# A nanobody against an MIP18 family-like domain-containing protein

The target is an MIP18 family-like domain-containing protein from Bacteroidota.

Target sequence: MNTIFDLAQRITKVEHPYIKNSLTNLGIVTDIDLEDDLVQLEFVWPFPNIPIREELIASIENVVNDLGFKLSFTERIMTPQEKNEFLVLEKSGWKGKPKA

Starting nanobody, numbered sequentially along the chain: EVQLQASGGGLVQAGGSLRLSCAASRSLRQFLAMGWYRQAPGKQRELVASILLGGSTNYPDSVKGRFAISRDNAENTVYLQMNSLKPEDTAVYYCNTIDLRGREFWGQGTQVTVSS

A model of the two together, with the target as the first chain:
């Protein structure tokens, strides 16, 4: 497996702490590209002021740094369509305690 | 689940060109990485082209400048343009993908034979 596929494998395995799904499949991390040793990507938030924003960024940055790359990123808010798709995945993969 | 169908292989003389196609059963936007591997008899499978969701491509030195990977998102198809073919390019060529959950999918091989 080469460097690009190693990067893809590691990034796609980063899961949301509260949702049984990867950050990439949830649409929170997208537009991933690599130029030299710089990984470029976009964080797309389902809501403004995400309480765990820094935790989510760090989870990706750690993986990128482990592979010897630097991280550059931009941020934006999900469109209504992106949010709808996220909410479906959130509901199906929620890791919270079983309700009583 | 994900089906990848590779085609376009065949017999070509040295110096010739071929274009391989890999049709996916899902939108290419659902894959973080897509690529082409080849395997010649008695050798290990090797990556010859890859493309990231963001569009960056990568090639080993053995094919750089001769092979070009591209994609058509409307047709859900990844291409490998192979130019200036050499007998050492003779192999079975496979497309593969890594989806947004890190699952890996492989197409069936297509034979490329380059005669001297």
């Amino acid at each position: 497996m080469n460097t690009i596929f190693d990067l893809a494998q590691r990034i796609t395995k980063v899961e949301h702490p509260y949702i049984k799904n990867s950050l990439t499949n949830l649409g929170i991390v997208t537009d991933i590209d690599l130029e030299d040793d710089l990984v470029q990507l976009e964080f797309v938030w389902p809501f403004p002021n995400i309480p765990i924003r820094e935790e989510l960024i760090a989870s990706i940055e750690n993986v990128v740094n482990d592979l010897g790359f630097k991280l550059s990123f931009t941020e934006r808010i999900m469109t209504p369509q992106e949010k709808n798709e996220f909410l479906v995945l959130e509901k199906s993969g929620w890791k919270g305690k079983p309700k009583a | 689940e994900v089906q990848l169908q590779a085609s376009g292989g065949g017999l070509v003389q040295a110096g010739g060109s071929l274009r391989l196609s890999c049709a996916a059963s899902r939108s290419l936007r659902q894959f973080l990485a897509m690529g082409w591997y080849r395997q010649a008899p008695g050798k290990q499978r090797e990556l010859v082209a890859s493309i990231l969701l963001g569009g960056s491509t990568n090639y080993p030195d053995s094919v750089k400048g001769r092979f070009a990977i591209s994609r058509d998102n409307a047709e859900n198809t990844v291409y490998l343009q192979m130019n200036s073919l050499k007998p050492e390019d003779t192999a079975v060529y496979y497309c593969n993908t890594i989806d947004l959950r890190g699952r890996e999918f492989w197409g069936q091989g297509t034979q490329v034979t380059v005669s001297s």

Nothing here is measured: all structures and effects on binding are model predictions.

## Design 1: I98V

I98V, in CDR3, gives a poorer predicted binder than its parent, the starting nanobody. Valine reaches the same helical target residues as isoleucine: F5, A8 and Q9. Being one carbon shorter, it probably fills the space against them less well.

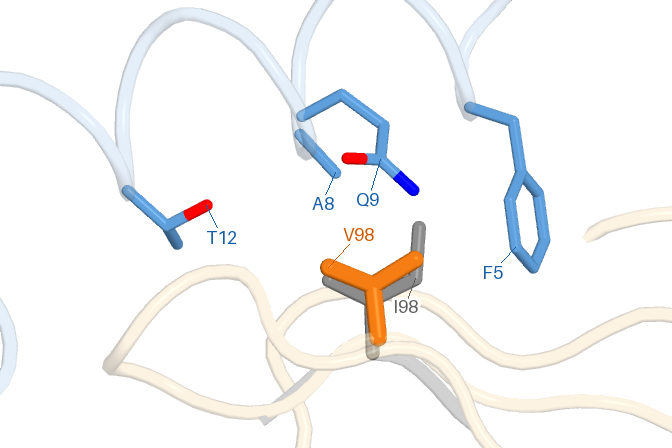
I98V beside target F5, A8, Q9 and T12, with the old side chain gray, the new one orange and target residues blue. These views use one predicted model apiece and draw its polar contacts as dashes; the text counts only contacts that most of the models share.

## Design 2: L53R

With L53R in CDR2, the design comes out behind in the prediction. Leucine only grazes target T30, D31 and I32, and arginine brushes T30 and I32 without forming a salt bridge to D31. Such marginal contacts do not explain the loss.

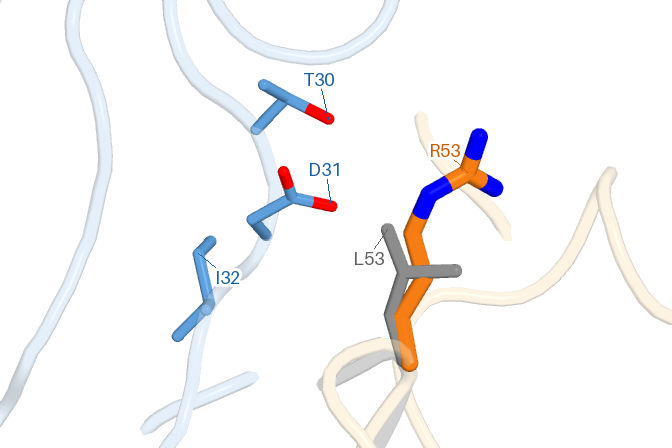
L53R near target T30, D31 and I32.

## Design 3: L32W

The CDR1 change L32W makes a far poorer predicted binder. Leucine nestles among target A8, T12 and I32, whereas the tryptophan design cannot be placed reliably on the target. The indole ring may be too large for this site.

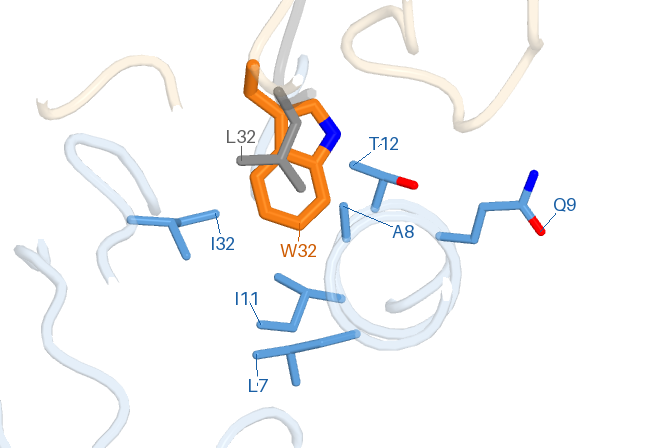
L32W with target L7, A8, Q9, I11, T12 and I32.

## Design 4: N58D

N58D, in CDR2, comes out ahead in the prediction and becomes the parent. Aspartate keeps asparagine's contact with target I4 and adds a hydrogen bond to target T3. The carboxylate is a good acceptor of nearly the same size, and its charge may also suit the start of the target's helix.

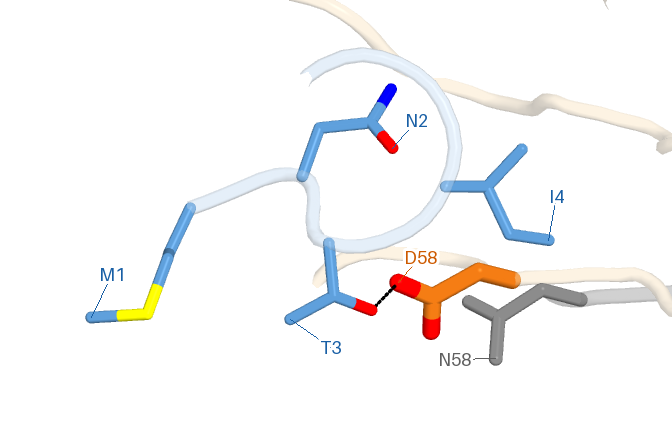
N58D beside target M1, N2, T3 and I4.

## Design 5: I98V

On the parent carrying D58, I98V is a much poorer predicted binder. Valine still meets target F5 and Q9, but this time loses A8. Both tests suggest that this helix face needs the full reach of isoleucine.

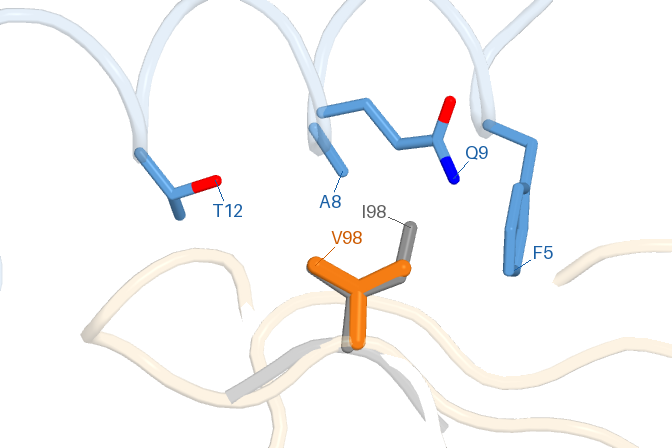
I98V with target F5, A8, Q9 and T12.

## Design 6: G35N

G35N, in CDR1, falls far behind in the prediction. Glycine lies just within reach of target F5, while asparagine makes no lasting contact with the target. Binder A33, S50 and N96 all lose F5 too, suggesting that glycine leaves room the aromatic ring needs.

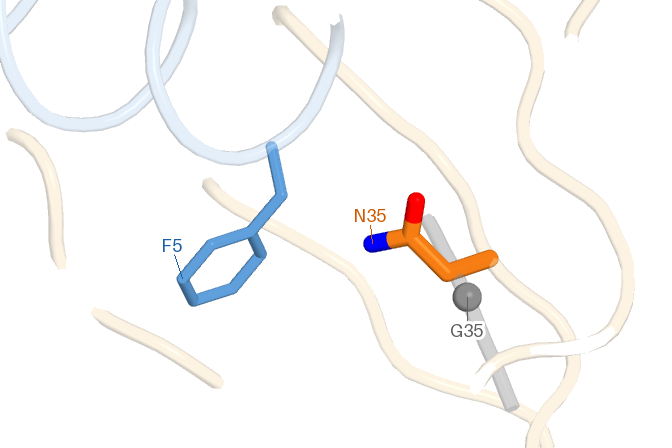
G35N near target F5.

## Design 7: A33T

Changing CDR1 with A33T yields a far poorer predicted binder. Alanine rests against target F5, but threonine meets A8 instead. Binder N96 also loses F5, and binder L47 and S50 lose target N2 and I4, respectively. The branched side chain probably pushes the helix out of its seat.

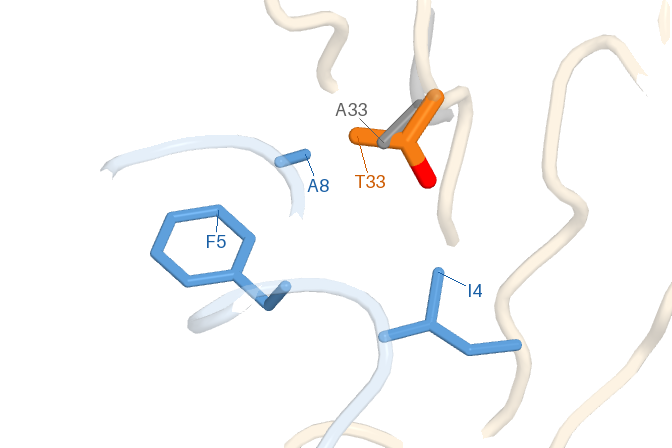
A33T beside target I4, F5 and A8.

## Design 8: G55F

G55F, in CDR2, leaves the prediction about level, and the parent stays. Glycine and phenylalanine both only skim target D33, so the ring seems to find no surface to cover.

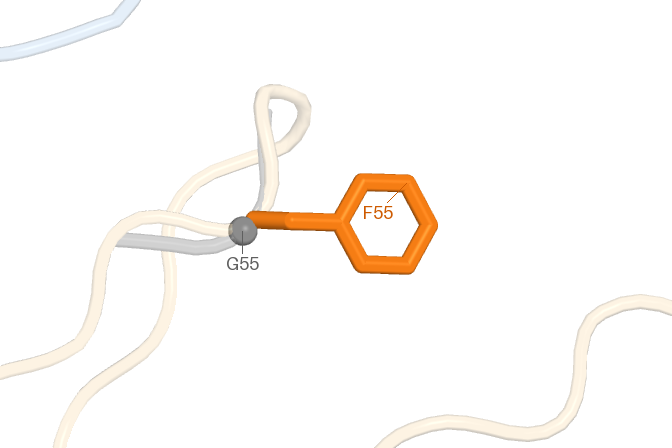
G55F, with no target residue close enough to draw.

## Design 9: N96L

The CDR3 change N96L produces a better predicted binder and is carried forward with D58. Both side chains lie against target F5. The gain probably comes from chemistry: leucine offers the ring a hydrocarbon surface, whereas burying an amide costs it hydrogen bonds to water.

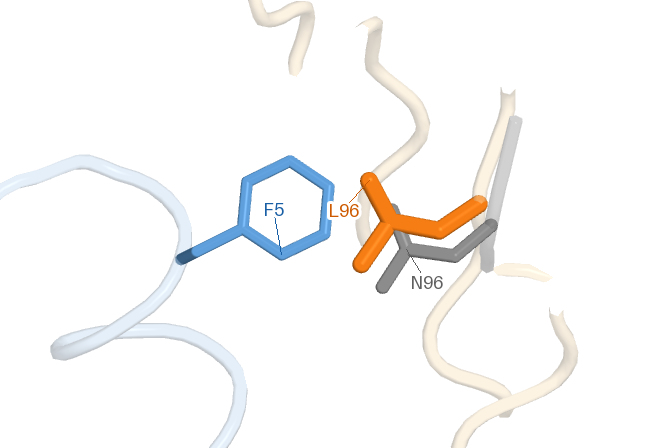
N96L beside target F5.

## Design 10: D58W

D58W puts the design well behind its parent in the prediction. In this parent, aspartate touches target I4, though the T3 hydrogen bond is no longer seen. Tryptophan keeps I4 and adds target N2. Its bulk, or the lost charge, may outweigh the extra contact.

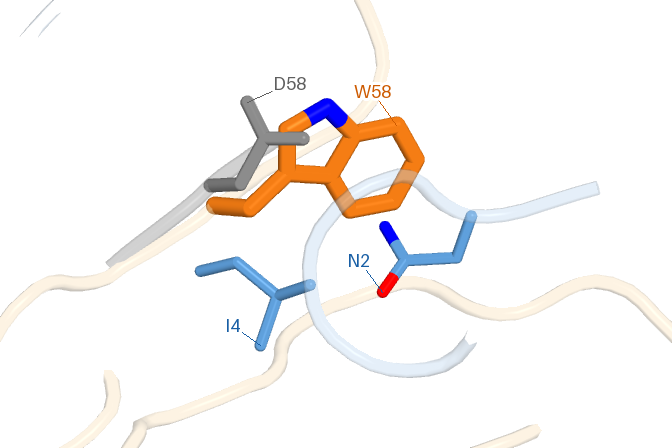
D58W with target N2 and I4.

## Design 11: L32R

With L32R, the nanobody is a much poorer predicted binder. Arginine retains target T12 but gives up A8 and I32, and a new contact between binder I98 and T12 does not compensate. Taken with L32W, this suggests a snug, nonpolar site that suits leucine's size.

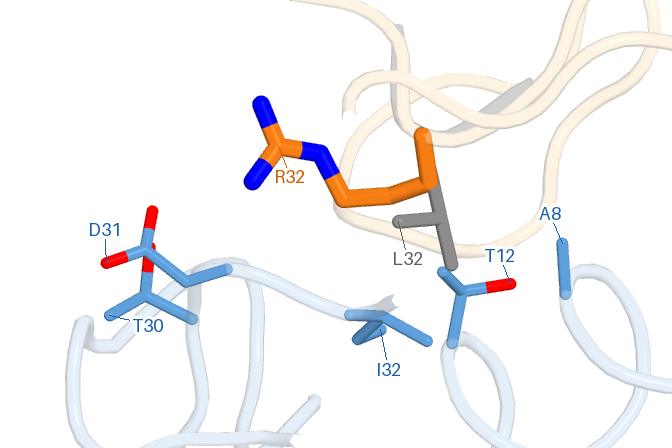
L32R among target A8, T12, T30, D31 and I32.

## Design 12: L96V

L96V comes out roughly even in the prediction, so leucine is retained. Valine still contacts target F5, and binder Y37 now reaches the ring as well. Nonpolar character appears to matter more here than the exact length of the side chain.

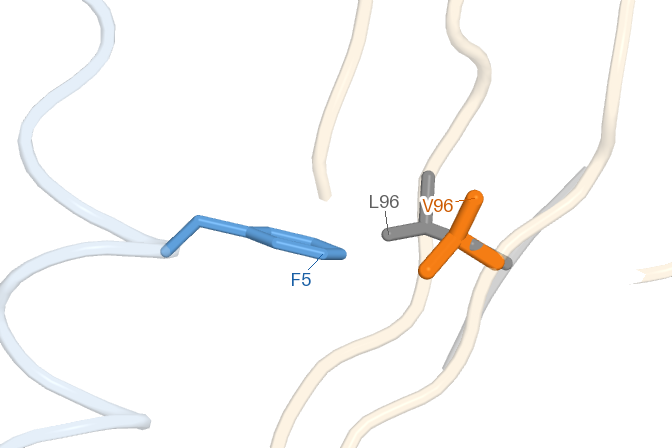
L96V beside target F5.

## Design 13: D99Y

D99Y, in CDR3, is a far poorer predicted binder. Aspartate has only a glancing contact with target T12, yet with tyrosine the predicted complex becomes uncertain. The contacts offer no explanation, although aspartate may help shape the loop.

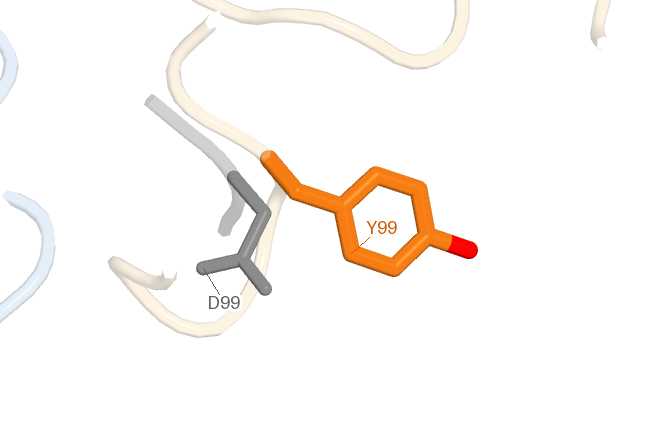
D99Y, with no target residue near enough to show.

## Design 14: L100T

The prediction puts L100T, also in CDR3, far behind the parent. Like leucine, threonine touches target T24 and N25 and hydrogen-bonds through its backbone to S22 and T24. It adds backbone and side-chain hydrogen bonds to N25.

Elsewhere the interface shifts. Binder L32 trades target A8 for T24, binder R101 loses its hydrogen bond to target N21, and binder G102 switches from target K13 to Q9. Binder G54 gains a backbone bond to target I32. The new bonds apparently cannot make up for leucine's nonpolar surface and the original fit.

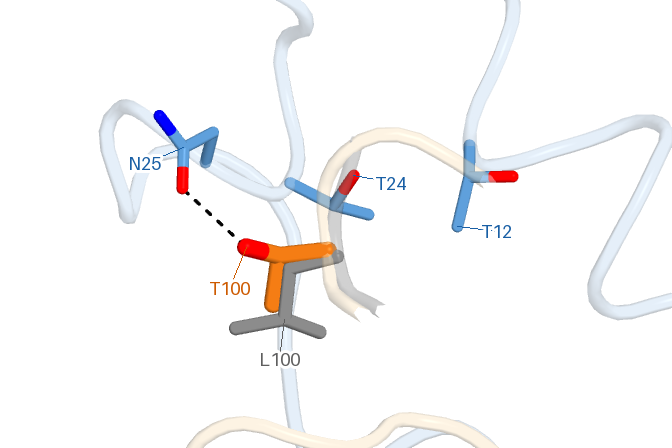
L100T with target T12, T24 and N25.

## Design 15: S50I

S50I, in CDR2, gives a much poorer predicted binder. Isoleucine contacts target I4 and F5 just as serine does, and binder G54 gains a backbone hydrogen bond to target I32. However, binder A33 loses F5. Even beside hydrophobic partners, a larger nonpolar side chain seems to crowd this spot.

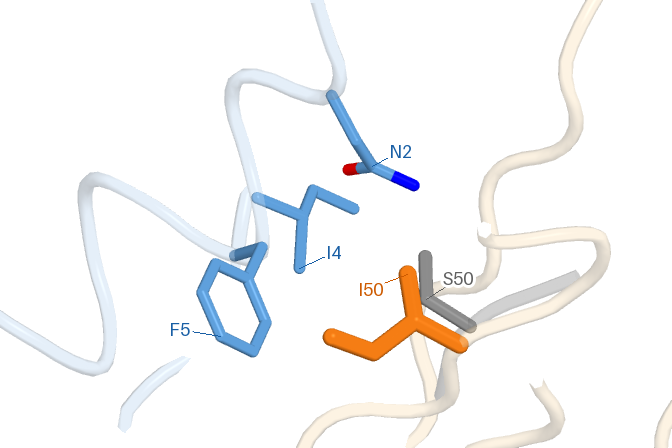
S50I beside target N2, I4 and F5.

## Design 16: M34Y

The CDR1 change M34Y comes out behind in the prediction. Neither methionine nor tyrosine does more than graze target F5, so the contacts leave the result unexplained. This position usually points into a nanobody's core, where tyrosine may fit poorly.

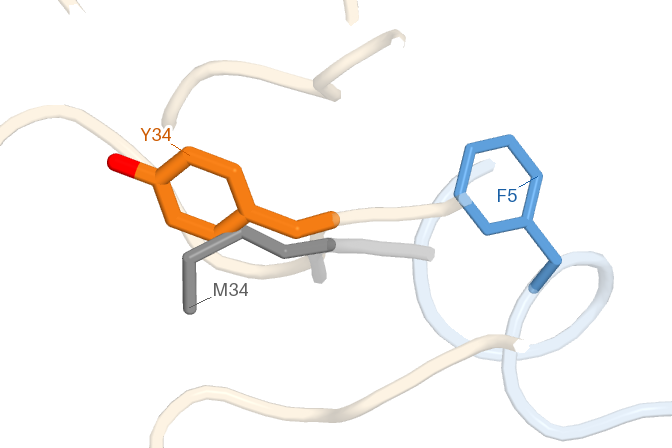
M34Y near target F5.

## Design 17: G55Q

G55Q is neither a better nor a poorer predicted binder, and glycine stays. Glutamine remains at the fringe of target D33. With phenylalanine similarly neutral, the position appears tolerant but contributes little.

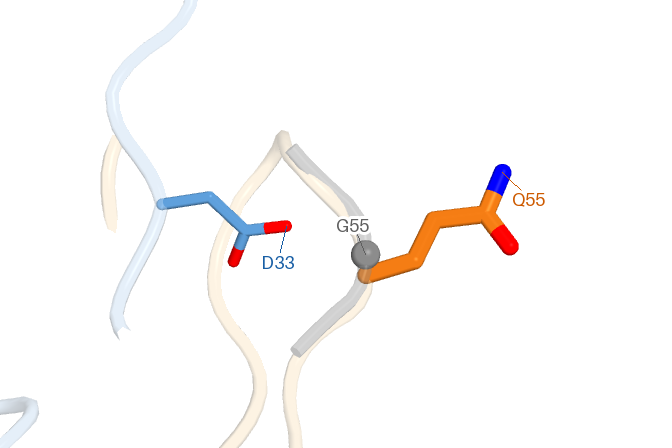
G55Q near target D33.

## Design 18: L52R

L52R, in CDR2, lands far behind in the prediction. Arginine keeps leucine's contacts with target I4 and D33, adding a salt bridge to D33 and a hydrogen bond to the backbone of target L34. Binder A33 also gains target I4, and binder G102 bonds to target Q9.

However, binder S50 loses target I4 and F5, and binder S56 loses its backbone hydrogen bond to D33. Accommodating the long, charged side chain probably disturbs more than the salt bridge repays.

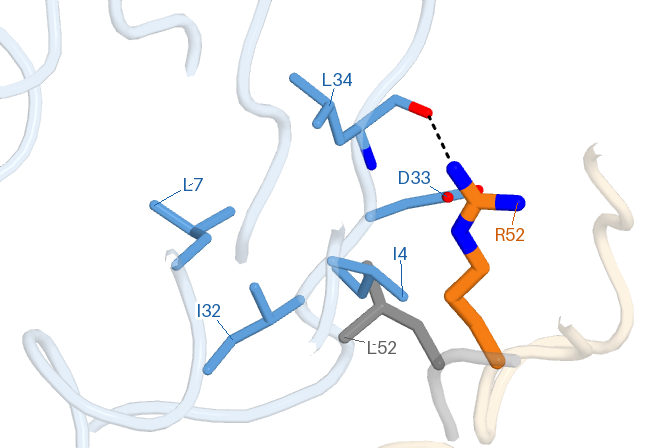
L52R among target I4, L7, I32, D33 and L34.

## Design 19: G54V

G54V, in CDR2, is a better predicted binder and is kept. Glycine hardly reaches target I32 and D33, while valine sits against D31, I32 and D33, where a loop leads into a strand. Binder S56 loses the bond from its backbone to D33 and the one to the backbone of target L34. Filling the gap with a compact nonpolar group appears to be worth that cost.

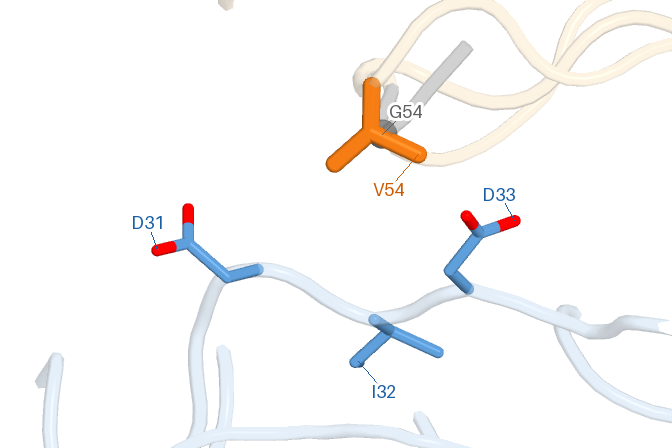
G54V beside target D31, I32 and D33.

## The final design

The best design carries G54V, N58D and N96L. It is a far better predicted binder than the starting nanobody, and its interface is modelled with confidence.

Final sequence: EVQLQASGGGLVQAGGSLRLSCAASRSLRQFLAMGWYRQAPGKQRELVASILLVGSTDYPDSVKGRFAISRDNAENTVYLQMNSLKPEDTAVYYCLTIDLRGREFWGQGTQVTVSS

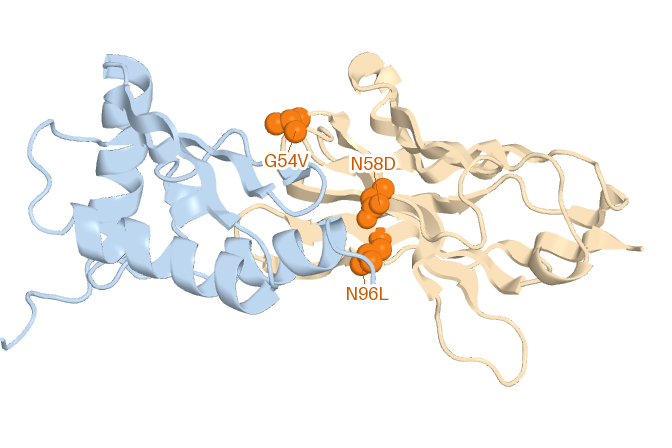
The whole final complex, with the target pale blue, the binder pale orange and side chains that differ from the start as orange spheres.

## What the predictions favor

The interface centres on the target's first helix, with F5 surrounded by binder A33, L47, S50, L96 and I98. The predictions favor leucine or valine at 96, isoleucine at 98, and small residues at 33, 35 and 50 that seem to leave the ring room. Binder position 32 prefers leucine against target A8, T12 and I32.

In CDR2, the favored residues are leucine at 52 against target I4 and D33, valine at 54 along target D31 to D33, and aspartate at 58 beside target I4. Binder S56 hydrogen-bonds to D33, while position 55 tolerates quite different side chains.

In CDR3, leucine is preferred to threonine at 100, against target T24 and N25. Hydrogen bonds run from its backbone to target S22, T24 and N25, and from binder R101, G102 and E104 to target N21, K13 and Q9, respectively.

The predictions argue against large aromatics at binder positions 32, 34, 58 and 99, and against arginine at 32, 52 and 53. They favor side chains that fit the available space, and do not reward an extra hydrogen bond or salt bridge that unsettles the packing around the target's helix.